# Mutating a minibinder against YtrA

The target is the HTH-type transcriptional repressor YtrA, from Bacillota.

Target sequence: MEPIQVAGITFRLDPGKPLYEQIVDQVQGALARGDVNLNERLPSVRELAQLLKVNPNTVMRAYQDLERGGLLMTYRGQGTFTTDKPEPVERLKQDLACRAIAQLVTEMRRLGFSREQALTLFEEVKWS

Starting binder sequence: VDLSKLTDTELFFQMLFELSEVAGNERKMRRTMRAFRKEYRRRGQEEMYQRVKKGFLAVYRANQ

A model of the two together, with the target as the first chain:
Amino acid sequence: MEPIQVAGITFRLDPGKPLYEQIVDQVQGALARGDVNLNERLPSVRELAQLLKVNPNTVMRAYQDLERGGLLMTYRGQGTFTTDKPEPVERLKQDLACRAIAQLVTEMRRLGFSREQALTLFEEVKWS
Amino acid sequence: VDLSKLTDTELFFQMLFELSEVAGNERKMRRTMRAFRKEYRRRGQEEMYQRVKKGFLAVYRANQ
């Protein structure tokens, strides 16, 4: 499926998986990477639903989840914005980092690596 | 393994490795979480424990 860019956020949805979780994950990723600014206006629930060709209730659930996490703020009559505070984004980045490492550990165990072998390889990885 | 002898980095990876090993067995998962929480609390690092647990559970749920 071709990606759709909205407000600096790239969406690539797989209809075979829960759509609202994908929307949450992709907005979170964009915030964590700095692809979207703090205090930036996002499309309305309806506008985003039309662009992504998904049920508006799916987008509404995603926006509500992101608001509970402190990443979005909705102002009556003004719309929905990314947070103006850096702290929720910093917390998000740490949570995403821990999730990525948990996935790495899971895959290395499936490949038969011991903890010691996995740590050795991790220490040898070059950032490039 | 004596958790008190691990560095912070080693403890972090040890928790994820042990939880991944017992994933799917809720009794063993809870026992493992309790042991690591005790050590993280001893270090004054309750927040790190909660973050590691959250990361593990996110991966575990995605794989169900």

Nothing here is measured: every structure and every effect on binding is a computed prediction.

## Step 1: F13Y and S20R

Both mutations sit in the binder's first helix. F13 nestles among the target's I101, V105, L119 and F122, while S20 hydrogen-bonds to target R109. Swapping in F13Y and S20R is predicted to leave a far weaker binder.

The variant has no reliable placement on YtrA. Tyrosine may bury a hydroxyl among nonpolar residues, and arginine may repel R109, but their effects can't be separated. The starting design remains the parent, the best design so far and the basis for the next step.

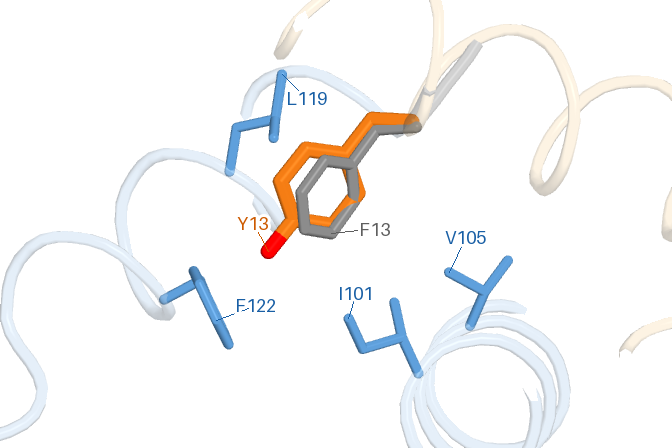
F13Y laid onto the parent's pose, with the old side chain gray, the new one orange and target I101, V105, L119 and F122 blue. Each close-up shows one of several predicted models, with close polar atoms joined by dashes; some don't hold up in repeat predictions, and the text doesn't count them.

## Step 2: L16Y and F17S

On the same helix, L16 rests against target I101, A102 and V105, and F17 spans target V105, R109, S114, R115 and A118. The computed verdict on L16Y with F17S is sharply reduced binding.

No convincing complex emerges, and the pair is dropped. Serine probably cannot cover the surface that the ring did, though the tyrosine could also contribute.

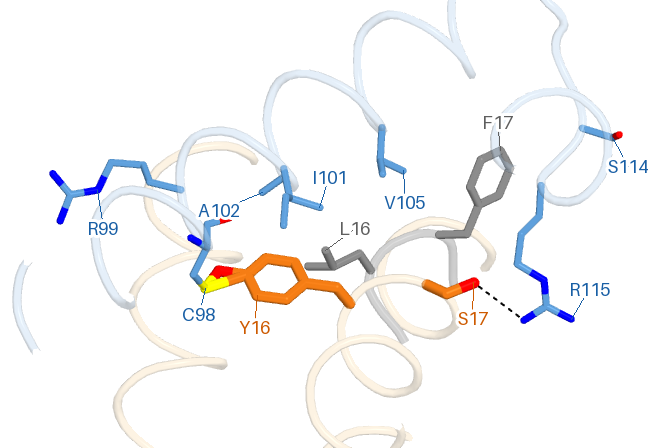
L16Y and F17S with target residues including I101, A102, V105 and R115.

## Step 3: F17I and V59S

Here F17 trades its broad ring for a branched side chain. In helix 3, V59, which touches target R99, A102 and Q103, becomes serine. Checked in silico, the pair looks like a major downgrade.

The binder's position becomes uncertain, so the parent stays. Both mutations remove nonpolar surface from the interface, and either could be responsible.

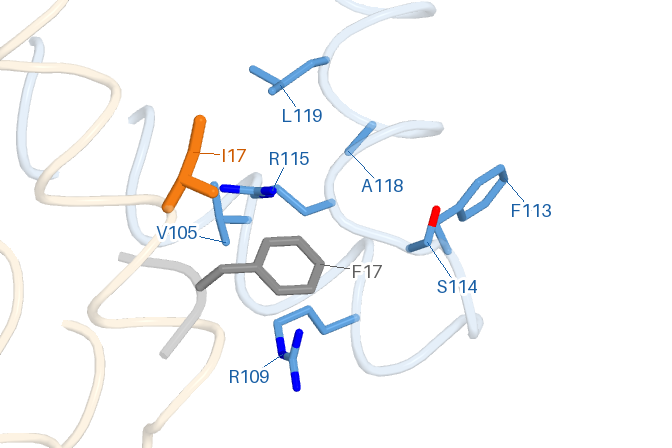
F17I with target residues including V105, R109, R115 and A118.

## Step 4: G55W

G55, in helix 3, only grazes the target's C98, R99 and A102. If we introduce G55W, we can expect much looser binding.

There is no dependable complex to inspect. Glycine likely lets the binder's helix lie close to the target, leaving no room for tryptophan. G55 stays.

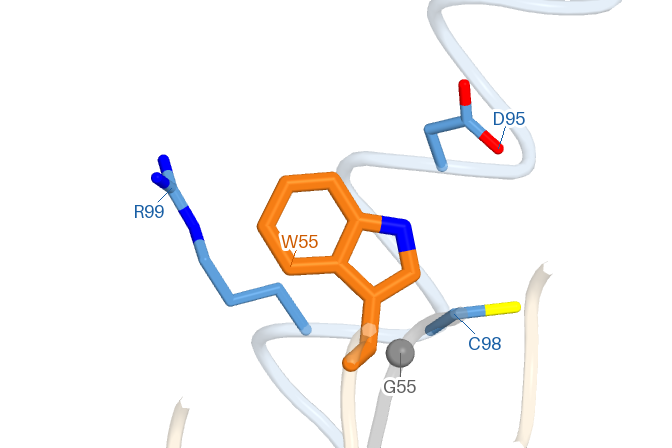
G55W with target D95, C98 and R99.

## Step 5: G55D

The same glycine, just within reach of target C98, R99 and A102, now becomes aspartate. In our computational screen, G55D is predicted to weaken binding severely.

Again the binder finds no clear seat, and the mutation is set aside. Aspartate is much smaller than tryptophan and could in principle pair with R99, so the result suggests that space is very tight. Repulsion from target D95 may add to the cost.

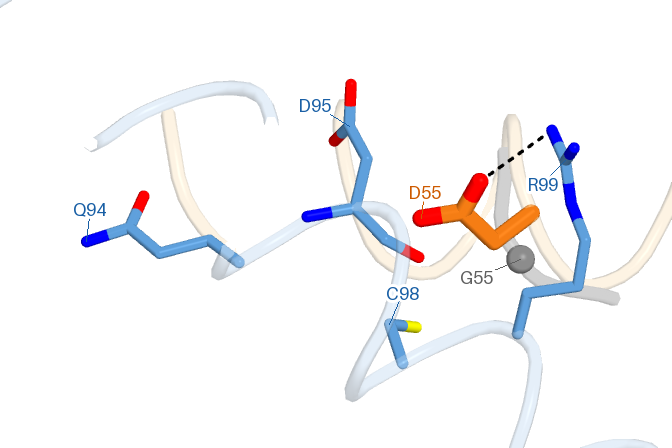
G55D with target Q94, D95, C98 and R99.

## Step 6: F12M

Back in helix 1, F12 lies against target C98 and I101. Swapping in F12M is predicted to make a far stronger binder.

M12 keeps the I101 contact and gives up C98, while its neighbor F13 now also reaches target A118. Flexible methionine may let the helix settle in a way that the rigid ring prevents. This variant becomes the parent.

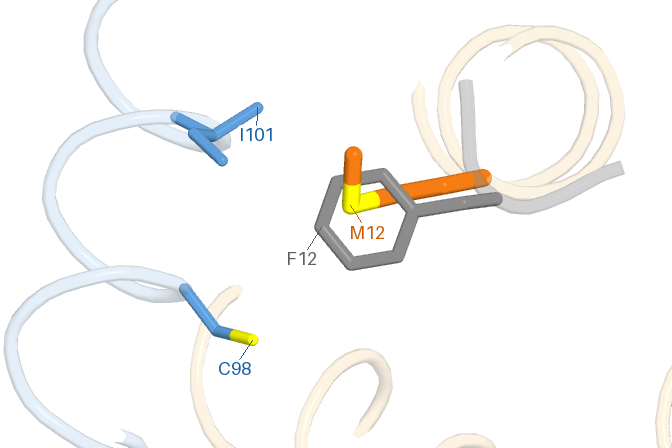
F12M with target C98 and I101.

## Step 7: A58L

A58, in helix 3, sets its methyl group against target R99. The predicted verdict on A58L is reduced binding.

Leucine touches the same arginine and finds no new partner. The contacts don't explain the loss, though crowding is possible. Alanine stays.

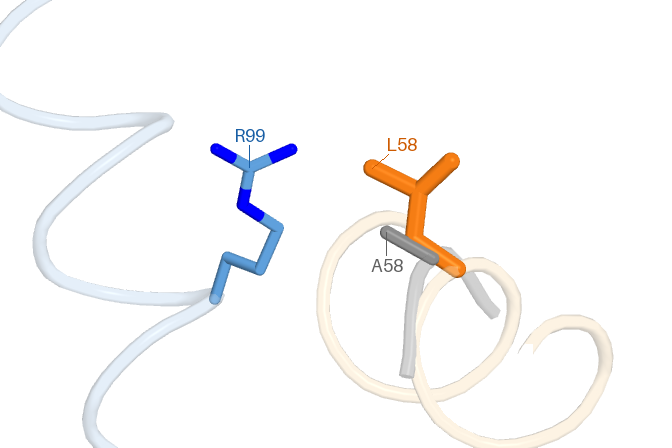
A58L with target R99.

## Step 8: R51W and G55E

R51, in helix 3, lies along target Q94, D95 and C98 and forms a salt bridge with D95. A turn away, G55 skims the target's surface. Checked in silico, R51W with G55E looks like a steep downgrade.

No trustworthy arrangement results, and neither mutation is kept. Glutamate may crowd position 55, as the earlier replacements seem to, but losing the salt bridge could matter too.

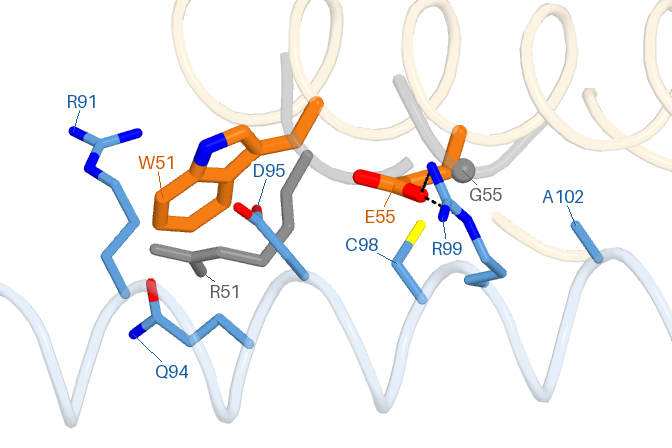
R51W and G55E with target R91, Q94, D95, C98, R99 and A102.

## Step 9: F17V

The binder's F17 covers target V105, R109, S114, R115 and A118. If we introduce F17V alone, the prediction is looser binding.

Valine reaches only R115. Elsewhere, binder F13 loses touch with target A118, and binder S20 no longer rests against target R109. The ring seems both to fill its own site and to steady its neighbors, and the parent retains it.

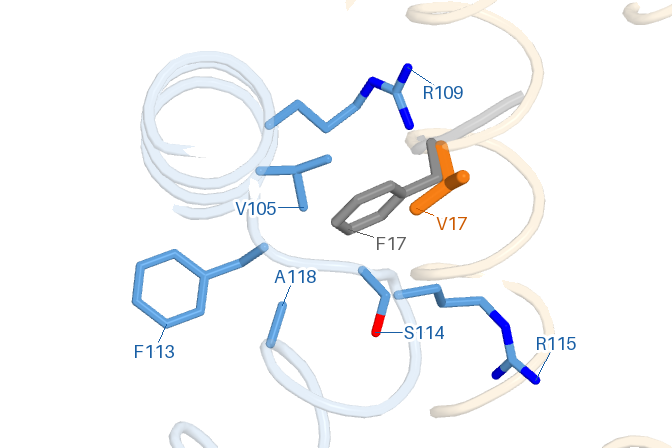
F17V with target V105, R109, F113, S114, R115 and A118.

## Step 10: L16M

L16 faces a nonpolar patch formed by target I101, A102 and V105. In our screen, L16M is predicted to leave binding about the same.

Methionine meets the same residues, probably because it is similar in size and greasiness. With no clear gain, the parent keeps leucine.

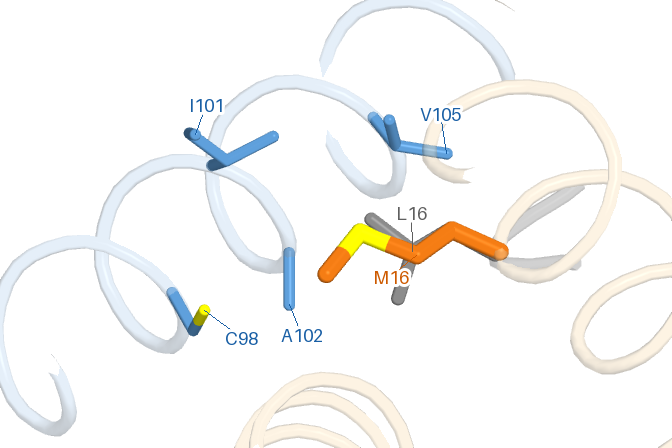
L16M with target C98, I101, A102 and V105.

## Step 11: V59L

In the current parent, V59 touches target A102, Q103 and T106. Swapping in V59L is expected to leave a weaker binder.

Leucine keeps those partners, but packing is lost between binder F13 and target I101, and between binder R51 and target D95. The longer side chain may nudge the whole binder out of position. Valine stays.

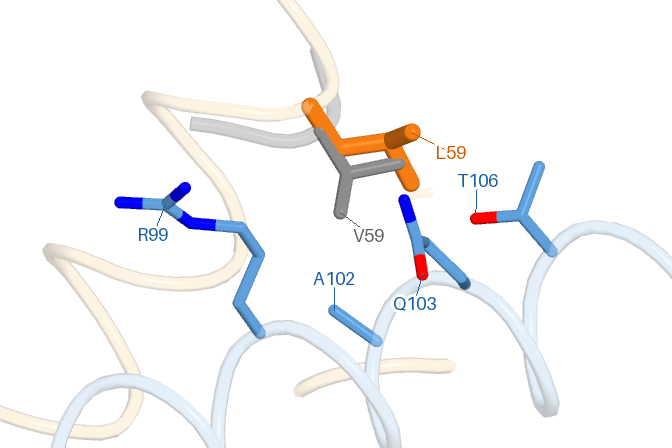
V59L with target R99, A102, Q103 and T106.

## Step 12: L16Y

This time tyrosine alone replaces the leucine facing target I101, A102 and V105. The modelled verdict on L16Y is essentially unchanged binding.

Y16 holds those contacts and adds a hydrogen bond to the backbone of target C98, which may only repay the cost of taking its hydroxyl out of water. This points toward F17S as the trouble in step 2, although that variant also had F12 in place of M12. The parent is unchanged.

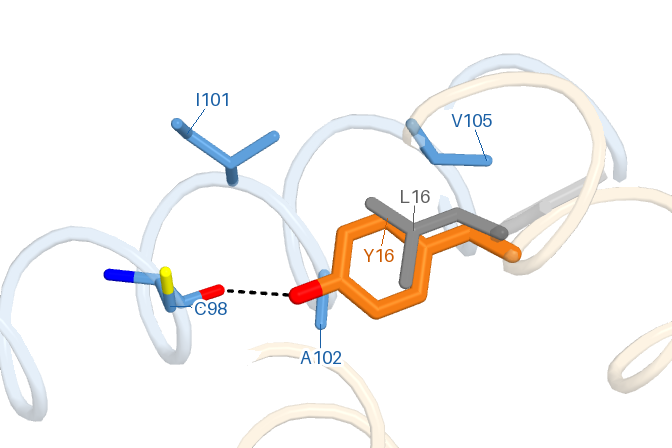
L16Y with target C98, I101, A102 and V105.

## Step 13: S20D

The parent's S20 leans on target R109 and makes a backbone hydrogen bond to it. Checked in silico, S20D looks like an upgrade.

D20 forms a salt bridge with R109 and a hydrogen bond to target T106, and sits against both. A negative charge beside the arginine is the likely benefit. S20D joins F12M in the parent.

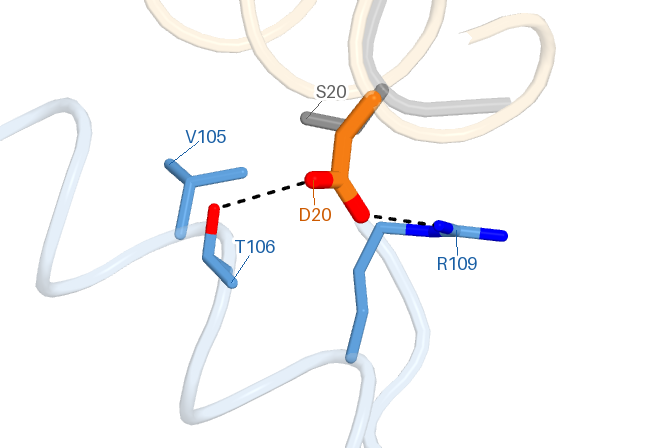
S20D with target V105, T106 and R109.

## Step 14: R30E and R51H

R30, in helix 2, has no lasting contact with the target. R51 touches target Q94 and C98 and pairs with D95. If we introduce R30E and R51H, we can expect tighter binding.

H51 replaces the salt bridge with a hydrogen bond to D95, keeps Q94 and C98, and reaches target R91. E30 still has no steady partner. Histidine's position makes it the more obvious explanation, but the pair also lowers the binder's positive charge, which may suit this arginine-rich site. Neither mutation is tested alone, and both are carried forward.

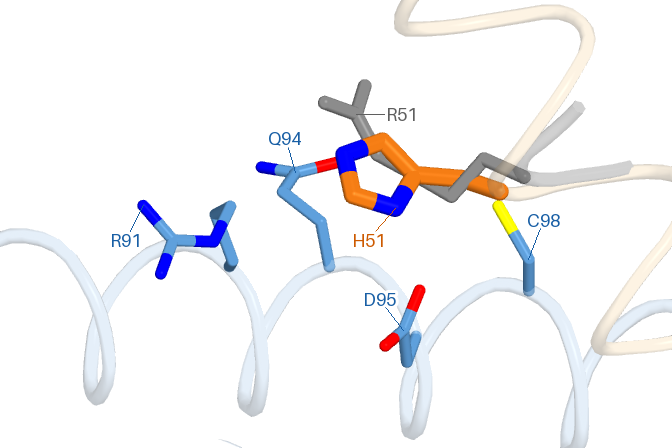
R51H with target R91, Q94, D95 and C98.

## Step 15: L16G and F56I

L16 covers target I101, A102 and V105, while F56, in helix 3, only brushes A102. In our screen, L16G with F56I is predicted to weaken binding.

I56 sits more firmly against A102, but G16 retains only a faint touch on V105, and binder D20 loses its hydrogen bond to target T106. Glycine plausibly leaves a hole and loosens the helix, though F56I may share the blame. Both are dropped.

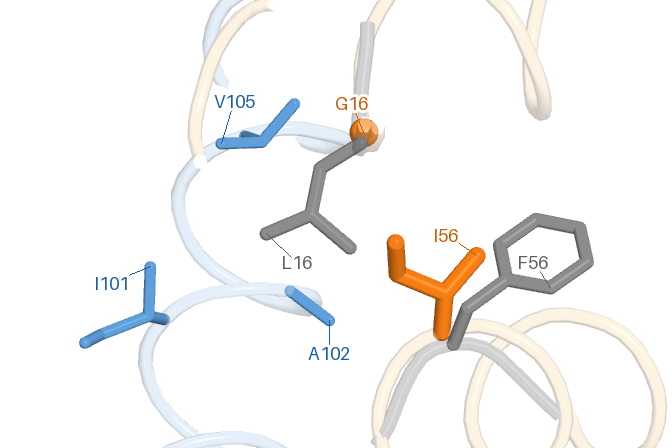
L16G and F56I with target I101, A102 and V105.

## Step 16: V52I

V52, in helix 3, makes glancing contact with target C98. Swapping in V52I is predicted to leave a roughly equally good binder.

Isoleucine's contact is just as slight, so its extra carbon apparently finds little to do. The parent stands.

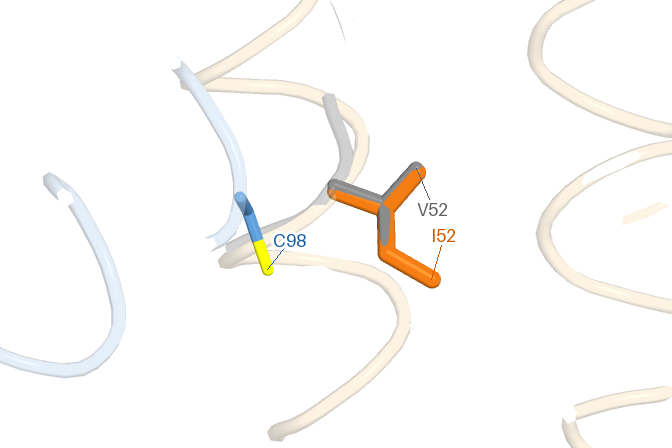
V52I with target C98.

## The resulting design

The best design overall carries F12M, S20D, R30E and R51H. It is predicted to bind far better than the start, and its interface is modelled with confidence.

Final binder sequence: VDLSKLTDTELMFQMLFELDEVAGNERKMERTMRAFRKEYRRRGQEEMYQHVKKGFLAVYRANQ

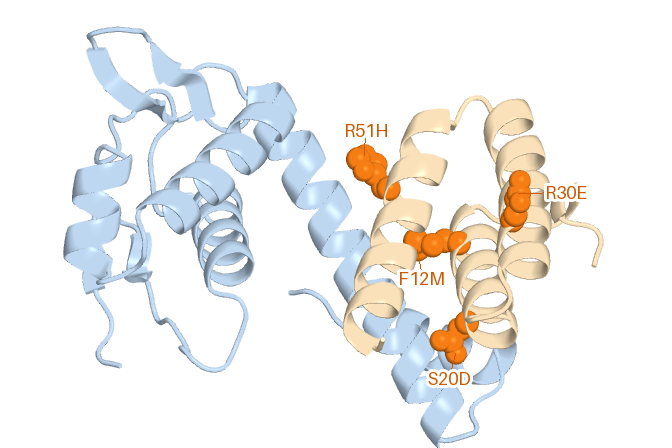
The final complex, with YtrA pale blue, the binder pale orange and the side chains at F12M, S20D, R30E and R51H as orange spheres.

## What YtrA wants from a binder

The predictions favor a nonpolar face on binder helix 1, laid over target I101, V105, A118, L119 and F122. F13 and F17 make the broadest contacts, and every variant with a smaller residue at 17 fares worse. Position 12 does much better with methionine than with phenylalanine. Position 16 accepts leucine, methionine or tyrosine, while glycine, tried only in a pair, looks risky.

Polar partners flank that core. The predictions favor aspartate at binder position 20, facing target R109 and T106. At the other end, target D95 takes a salt bridge from binder K54 and a hydrogen bond from H51, a residue whose benefit is seen only together with R30E.

Along the rest of helix 3, the predictions favor compact side chains where the binder meets the target: glycine at 55, alanine at 58 and valine at 59. Avoid added bulk at these positions, above all at 55.